The target is an SCP2 domain-containing protein from Archaea.

Target sequence: MSSKDILSVIVDGVNANPNVSKEIASWDKIIQFKLSDSPSYYVHVSQGKFSLAEGEKTPASATISAADSVLTEIFTGATDPVKAFLQGKVKISGDIFGAQKLTGIISKARK

Starting binder sequence: DDEDDFDVEEEVRYVLFNADDKEEAIRFLRRVIRRLRRRGGLSEEDREKLRILEEYLREVEAQ

The two are predicted to dock like this:
Amino acid sequence: MSSKDILSVIVDGVNANPNVSKEIASWDKIIQFKLSDSPSYYVHVSQGKFSLAEGEKTPASATISAADSVLTEIFTGATDPVKAFLQGKVKISGDIFGAQKLTGIISKARK
Amino acid sequence: DDEDDFDVEEEVRYVLFNADDKEEAIRFLRRVIRRLRRRGGLSEEDREKLRILEEYLREVEAQ
Repeated sequence: MSSKDILSVIVDGVNANPNVSKEIASWDKIIQFKLSDSPSYYVHVSQGKFSLAEGEKTPASATISAADSVLTEIFTGATDPVKAFLQGKVKISGDIFGAQKLTGIISKARK
Repeated sequence: DDEDDFDVEEEVRYVLFNADDKEEAIRFLRRVIRRLRRRGGLSEEDREKLRILEEYLREVEAQ
């Protein structure tokens, strides 16, 4: 199961949660995921909803770069994103506050 | 251990997930880097953490 497949399930779950929709209601952000070993994908956060799409969207608010397995471990909760970051397994560029909030929501929603 | 007991991971978690704005993130990153450098007996793991944190600070400052 790829990181994109796992994130898709998470996206469906958070889109069904009105507390999340309220938290991100004012967001209009594109978070690009660039994978070293798989096709890229991005999340567009807009109007209190997430959308997930394959490919690249320019300009992105932030870019998260990692191997597919690393993102899989983060999205499933098998690894702490802070540990992965401090091990150099994840790179973040651009708007860190957009990436911060998205990562937090994903961490809370995963299971 | 005053400085050896600070938790690099928890400080970085705050920066990544809880900082209110760019300027606060920069202040926390600089503080974490300073504390890590002052920790005696830096391991290879600690030196790698420093390199990663310094690179990230430059990314944040360039926004």

Every structure here is computed, and every binding outcome is inferred from those models rather than measured.

Does mutating the binder's phenylalanine 17 to leucine, glutamate 55 to threonine, tyrosine 56 to histidine and valine 60 to alanine tend to improve or spoil binding?

Prediction: It spoils it badly, so the starting design stays. In helix 1, Leu17 loses the ring's contacts with target Pro81, Val82, Gln100, Thr103 and Gly104. In helix 3, Thr55 gives up a salt bridge to target Lys91. His56 gains a hydrogen bond to target Ile92's backbone and Ala60 trades target Ile96 for Phe97, apparently too little compensation.

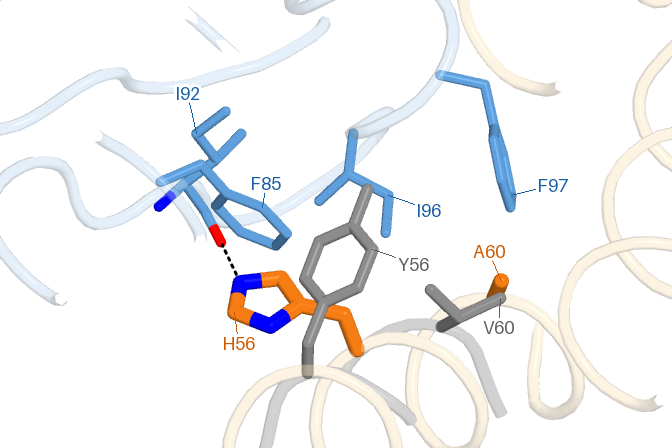
Tyr56 to histidine and Val60 to alanine beside target Phe85, Ile92, Ile96 and Phe97, with old side chains gray, new ones orange and target residues blue. Here and below, any dashes link polar atoms that lie close in one sampled model; the discussion ignores those that don't recur across predictions.

Does a mutant changing glutamate 9 to tryptophan, phenylalanine 17 to serine, lysine 49 to valine and glutamate 55 to serine retain, exceed or fall short of the starting design's binding?

Prediction: It falls far short, with no reliable bound arrangement. The mutations remove salt bridges to target Lys83 and Lys91 along with the binder's Phe17 ring, and any of these losses could contribute.

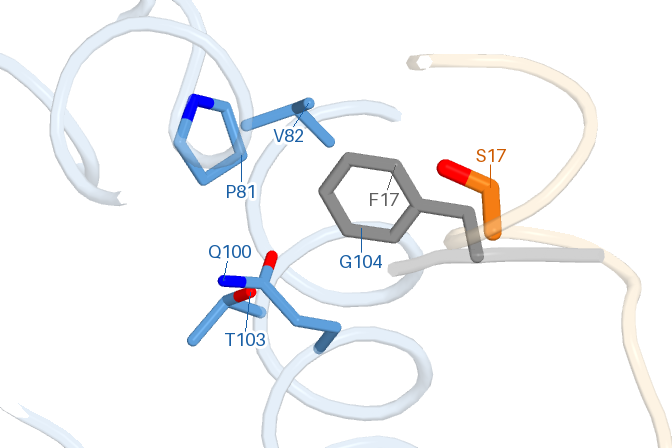
Phe17 to serine beside target Pro81, Val82, Gln100, Thr103 and Gly104.

How does binding shift, if at all, on changing aspartate 20 to threonine and glutamate 59 to leucine?

Prediction: It shifts upward, and this becomes the best design so far. Binder Glu59 only grazes target Ser93, whereas Leu59 rests against Ile96, which binder Gln63 now also engages. Covering this nonpolar spot may outweigh a lost salt bridge to target Lys91, though Thr20, in a loop without steady target contact, could also contribute.

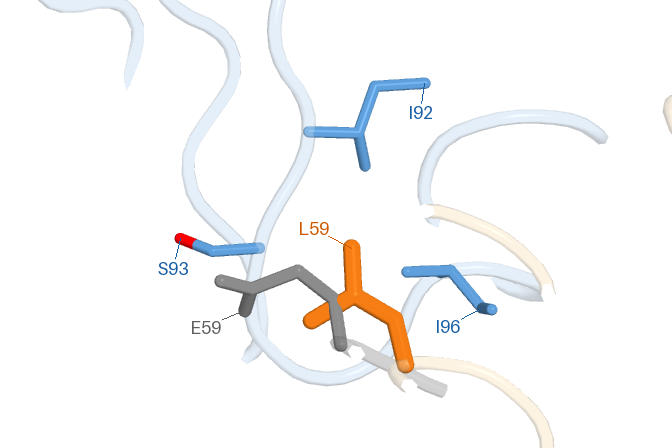
Glu59 to leucine beside target Ile92, Ser93 and Ile96.

Does changing leucine 16 to glutamine, phenylalanine 17 to histidine, aspartate 21 to valine and tyrosine 56 to phenylalanine hurt binding?

Prediction: Yes, severely, and the binder cannot be placed with confidence. Its Leu16 and Phe17 had touched target Phe85 and Pro81, nonpolar partners that probably suit the more polar replacements poorly.

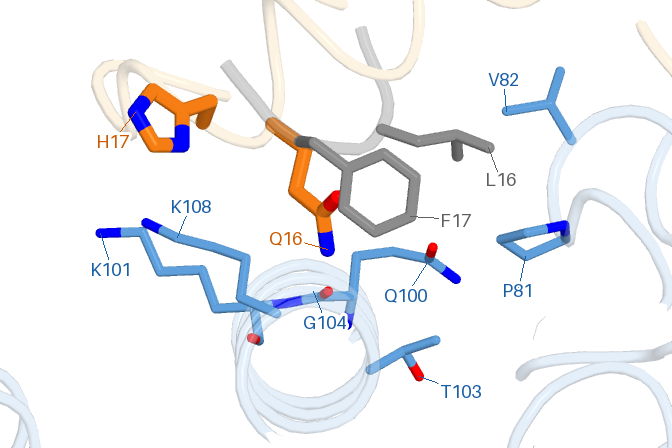
Leu16 to glutamine and Phe17 to histidine, overlaid on the earlier pose near target Pro81, Val82 and Gln100.

If glutamate 9 to valine, alanine 19 to valine, glutamate 48 to glutamine and isoleucine 52 to valine were the only differences, would binding remain the same?

Prediction: No, it would increase, and all four carry forward. In helix 1, Val9 exchanges a salt bridge with target Lys83 for packing against Val82 and Lys83, and removes a negative charge near target Asp80, plausibly easing repulsion. Gln48 newly reaches target Gln87, Val19 brushes Phe97, and Val52 still meets Phe85 and Leu86. Binder Glu55 also regains target Lys91, so the credit cannot be assigned to one mutation.

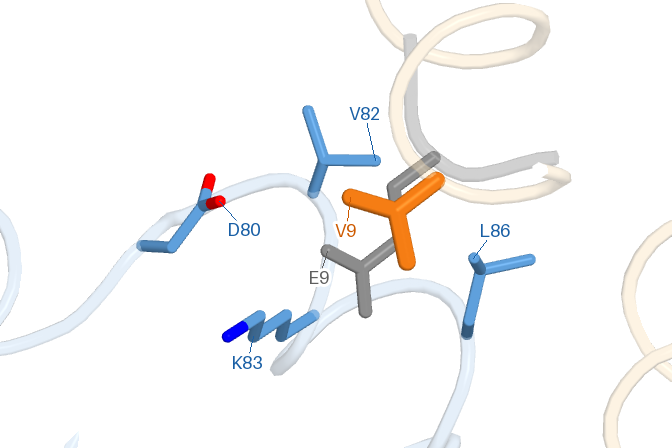
Glu9 to valine beside target Asp80, Val82, Lys83 and Leu86.

Does the binder hold on more tightly after changing threonine 20 to serine, alanine 25 to methionine, lysine 49 to arginine and leucine 59 to isoleucine?

Prediction: Seemingly not; its grip loosens. Met25 in helix 2 still meets target Phe97, and Arg49 still meets target Leu86. Binder Glu10 now approaches the like-charged target Asp80, but otherwise the contacts explain little.

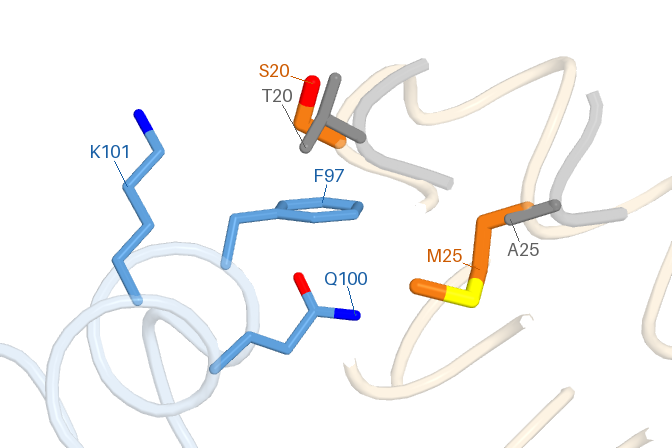
Ala25 to methionine and Thr20 to serine beside target Phe97, Gln100 and Lys101.

Do glutamine 48 to lysine and valine 60 to glycine tend to improve or spoil binding?

Prediction: They spoil it greatly. Lys48 adds a hydrogen bond to target Gln87's backbone, but Gly60 has no side chain to cover target Ile96 and may destabilize helix 3. Binder Val12 and Leu16 also leave target Phe85, and the bridge to target Lys91 breaks.

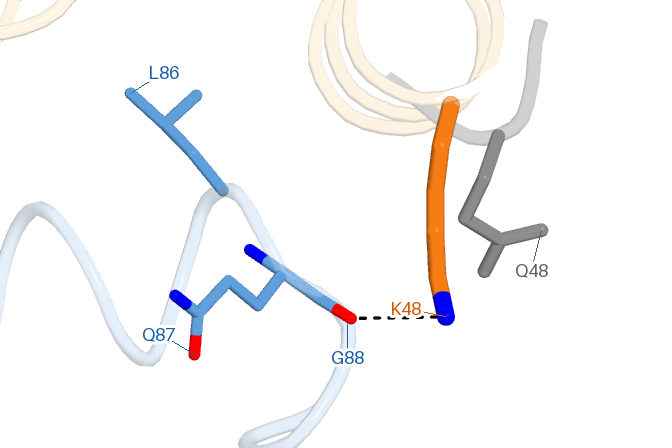
Gln48 to lysine beside target Leu86, Gln87 and Gly88.

With aspartate 1 to serine and tyrosine 56 to phenylalanine, does the mutant retain, exceed or fall short of the binding of the best design so far?

Prediction: It roughly retains it, and is not adopted. Phe56 lies against target Phe85 and Ile96 just as tyrosine does, so that packing appears not to need the hydroxyl. Binder position 1 makes no lasting contact either way.

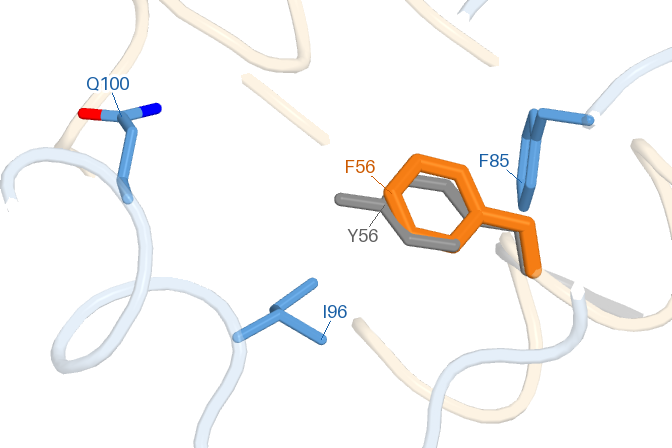
Tyr56 to phenylalanine beside target Phe85, Ile96 and Gln100.

How, if at all, does binding shift with serine 43 to threonine, glutamate 44 to glycine and tyrosine 56 to phenylalanine?

Prediction: It shifts downward. Binder positions 43 and 44, where a loop enters helix 3, have no steady target partners, and Phe56 keeps target Phe85 and Ile96. The contacts do not explain the decline.

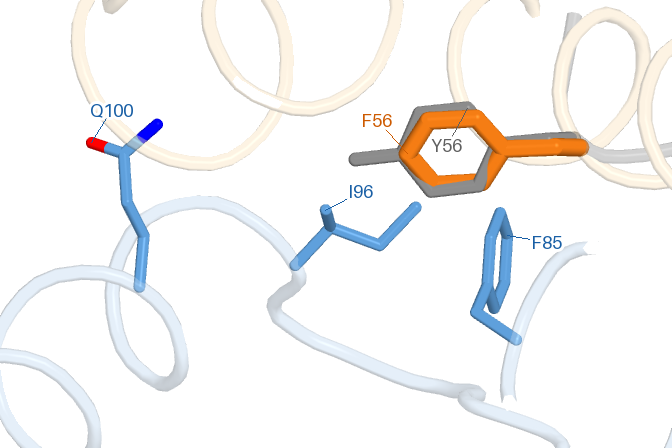
Tyr56 to phenylalanine, with target Phe85, Ile96 and Gln100.

Is binding hurt by threonine 20 to histidine, glutamine 48 to serine, leucine 53 to isoleucine and glutamine 63 to leucine?

Prediction: Yes, it is. The shorter Ser48 no longer reaches target Gln87. At the binder's tail, Leu63 keeps target Ile96 and Phe97 but loses glutamine's hydrogen bond to the Gly94 backbone. Either loss may matter, while Ile53 still meets target Leu86 and His20 only skims the surface.

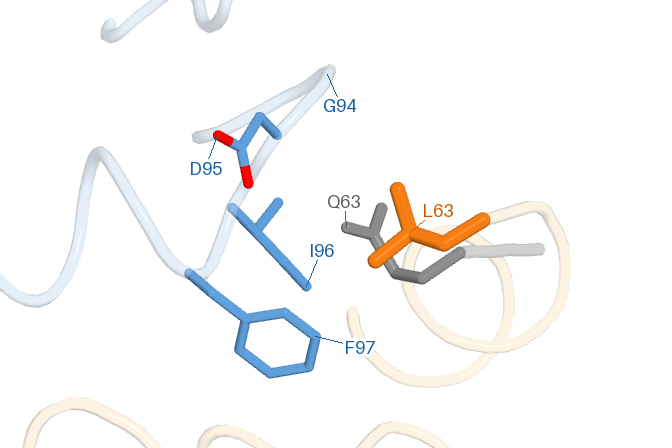
Gln63 to leucine beside target Gly94, Asp95, Ile96 and Phe97.

Would binding stay the same if arginine 37 to lysine and tyrosine 56 to phenylalanine were the only changes?

Prediction: No, it would decrease. Position 37 in helix 2 has no steady target contact, and Phe56 keeps the same partners, leaving no visible cause. Losing the hydroxyl may carry a cost that Ser1 masked earlier, but no mutant isolates it.

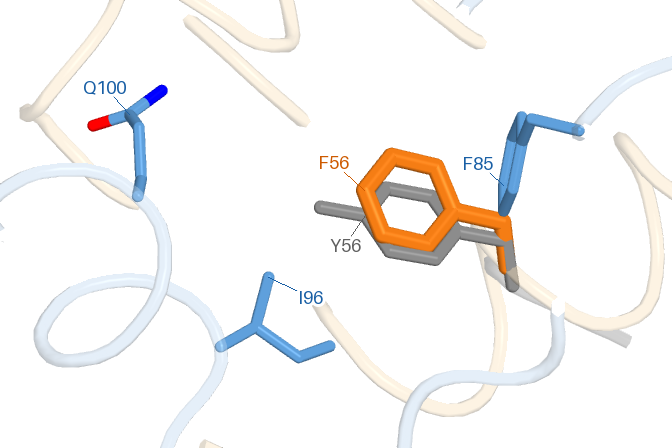
Tyr56 to phenylalanine near target Phe85, Ile96 and Gln100.

Does changing valine 19 to tryptophan and leucine 59 to isoleucine tighten the binder's hold?

Prediction: Seemingly not; the hold loosens sharply. Both positions go from glancing contacts to packing against target Ile96, yet binder Glu55 loses target Lys91. A bulky tryptophan in the loop may shift the fit, so added packing need not help.

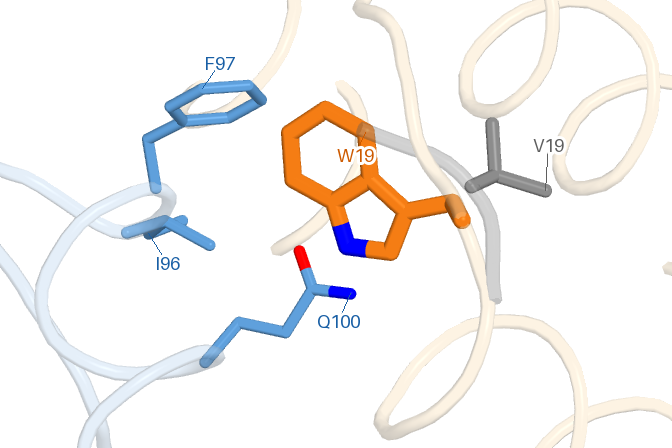
Val19 to tryptophan beside target Ile96, Phe97 and Gln100.

Is binding improved or spoiled by lysine 22 to glutamate, alanine 25 to tyrosine, valine 52 to serine and leucine 53 to phenylalanine?

Prediction: It is badly spoiled, and no convincing complex emerges. Ser52 puts a small polar group where valine covered target Phe85 and Leu86. The larger Tyr25 and Phe53 may also crowd the spots facing target Phe97 and Leu86.

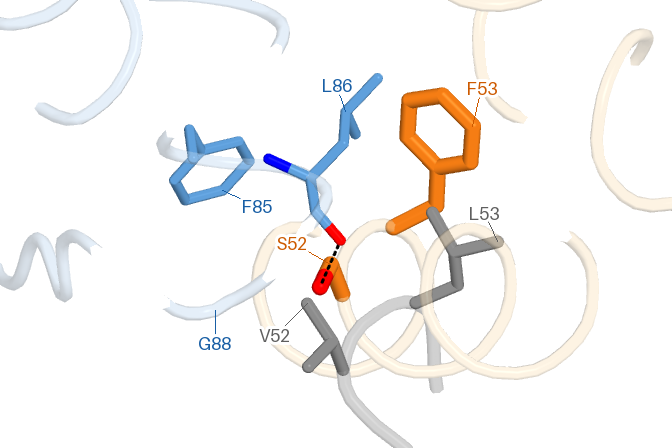
Val52 to serine and Leu53 to phenylalanine beside target Phe85, Leu86 and Gly88.

Does a mutant with arginine 13 to lysine, leucine 16 to arginine, glutamine 48 to valine and glutamine 63 to arginine match, exceed or fall short of the best design so far?

Prediction: It falls far short, and its placement is uncertain. Arg16 brings a charge to a position that faced target Phe85, a likely mismatch. The other mutations alter the partners of target Asp80, Gln87 and Gly94, so the blame may be shared.

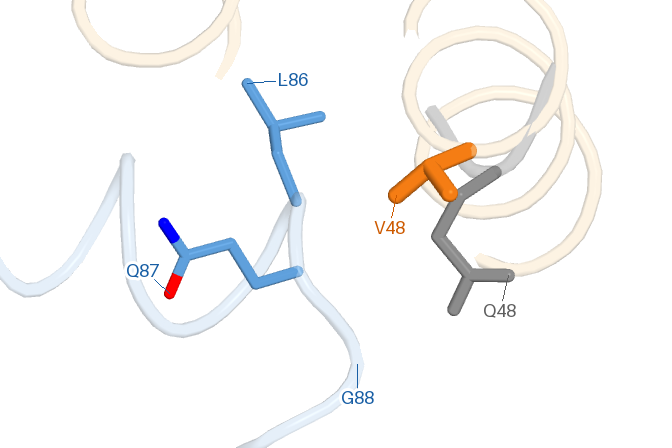
Gln48 to valine, overlaid on the earlier pose near target Leu86, Gln87 and Gly88.

Which way, if any, does binding shift with glutamate 44 to glycine, glutamate 55 to serine and tyrosine 56 to phenylalanine?

Prediction: It shifts downward. Short, neutral Ser55 cannot keep the salt bridge to target Lys91. That is a plausible cost, although the earlier mutant with Gly44 and Phe56 also declines with Glu55 in place.

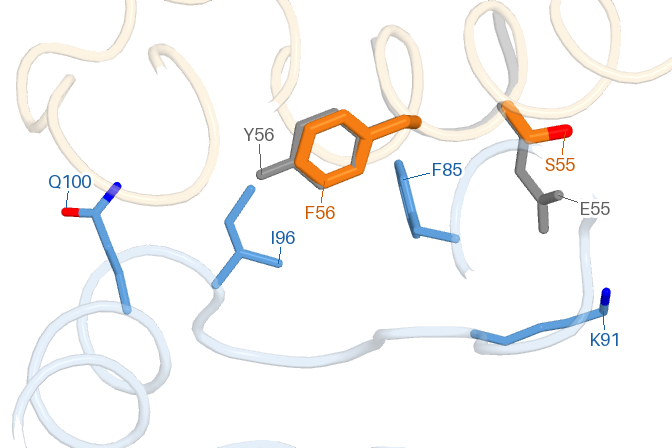
Tyr56 to phenylalanine and Glu55 to serine beside target Phe85, Lys91, Ile96 and Gln100.

Does changing aspartate 1 to serine, glycine 41 to valine and glutamate 44 to glycine hurt binding?

Prediction: No, it helps, and this becomes the best design so far. These positions, at the binder's first residue, in a loop and early in helix 3, make no steady target contact before or after. Their contacts therefore offer no explanation, though reduced negative charge or an altered loop might contribute.

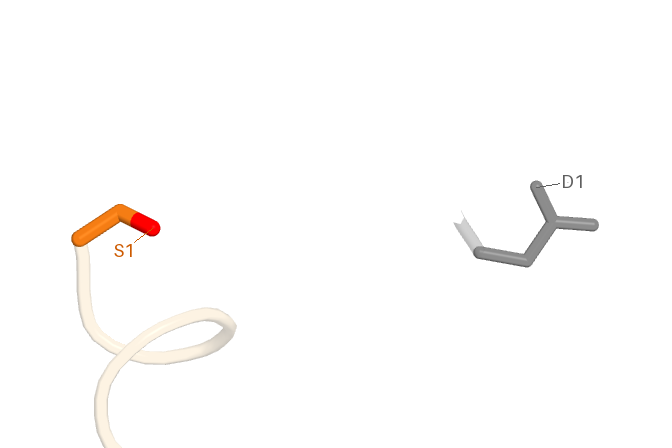
Asp1 to serine, with the old binder overlaid on the new pose and no target residue near enough to draw.

Would binding be unchanged with only aspartate 21 to isoleucine, glutamine 48 to arginine and leucine 53 to phenylalanine?

Prediction: No, it would drop steeply, leaving no dependable pose. Binder Gln48 had packed against target Gln87 and hydrogen bonded to its backbone, while Leu53 met Leu86. Larger residues may fit poorly here, consistent with the earlier Phe53 mutant, though Ile21 in the loop near target Phe97 could also matter.

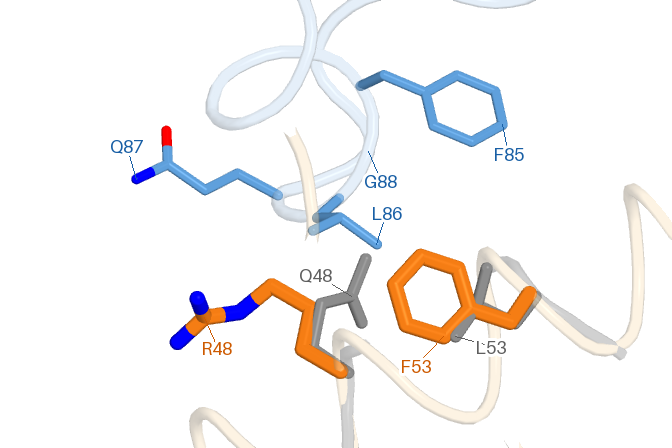
Gln48 to arginine and Leu53 to phenylalanine, overlaid on the earlier pose near target Phe85, Leu86, Gln87 and Gly88.

Does the binder grip more tightly with leucine 16 to serine and lysine 22 to serine?

Prediction: Seemingly not; its grip weakens greatly. Ser16 loses target Phe85, as does binder Val12, and the backbone hydrogen bonds from binder positions 15, 16 and 19 to target Gln100 disappear. Position 22 only brushes target Phe97 either way, making the loss of leucine the likelier cause.

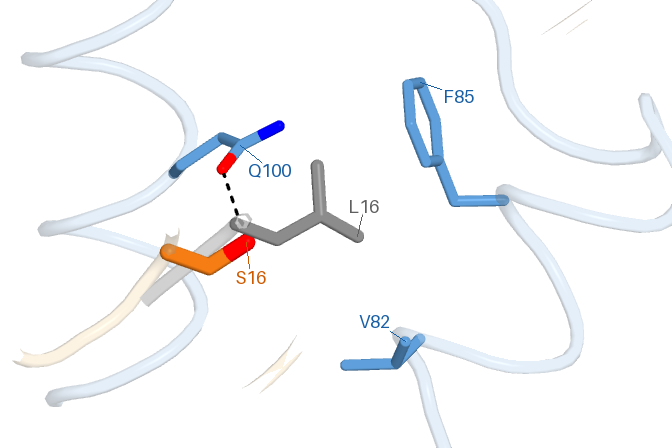
Leu16 to serine beside target Val82, Phe85 and Gln100.

The best design overall is: SDEDDFDVVEEVRYVLFNVTDKEEAIRFLRRVIRRLRRRGVLSGEDRQKLRVLEEYLRLVEAQ

It carries the new residues Ser1, Val9, Val19, Thr20, Val41, Gly44, Gln48, Val52 and Leu59. It is predicted to bind far better than the starting design, with a confidently modelled interface.

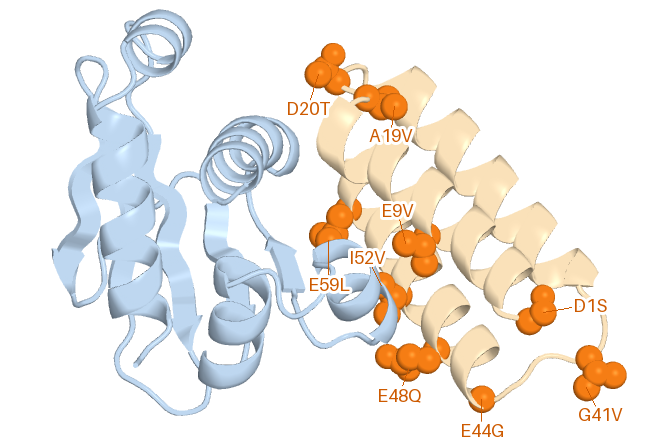
The final complex, with the target pale blue, the binder pale orange and side chains that differ from the start as orange spheres.

The predictions favor a binder that covers the target's nonpolar surface with closely fitting side chains, though every mutation is tested in company. Binder Val9, Val12, Leu16, Val52 and Leu53 supply aliphatic packing around target Val82, Phe85 and Leu86. Aromatic Tyr56 spans target Phe85 and Ile96, Phe17 rests on target Gly104, and the small Val60 and Ala25 meet target Ile96 and Phe97.

Around that patch, they favor matched polar partners: binder Arg13 and Glu55 opposite target Asp80 and Lys91, glutamines at 48 and 63 bonding to the target's backbone, and the end of helix 1 offering backbone hydrogen bonds to target Gln100. They disfavor mutants with polar residues at binder positions 16, 17 or 52, bulky rings at 19, 25 or 53, a smaller residue at 60, or no acid at 55.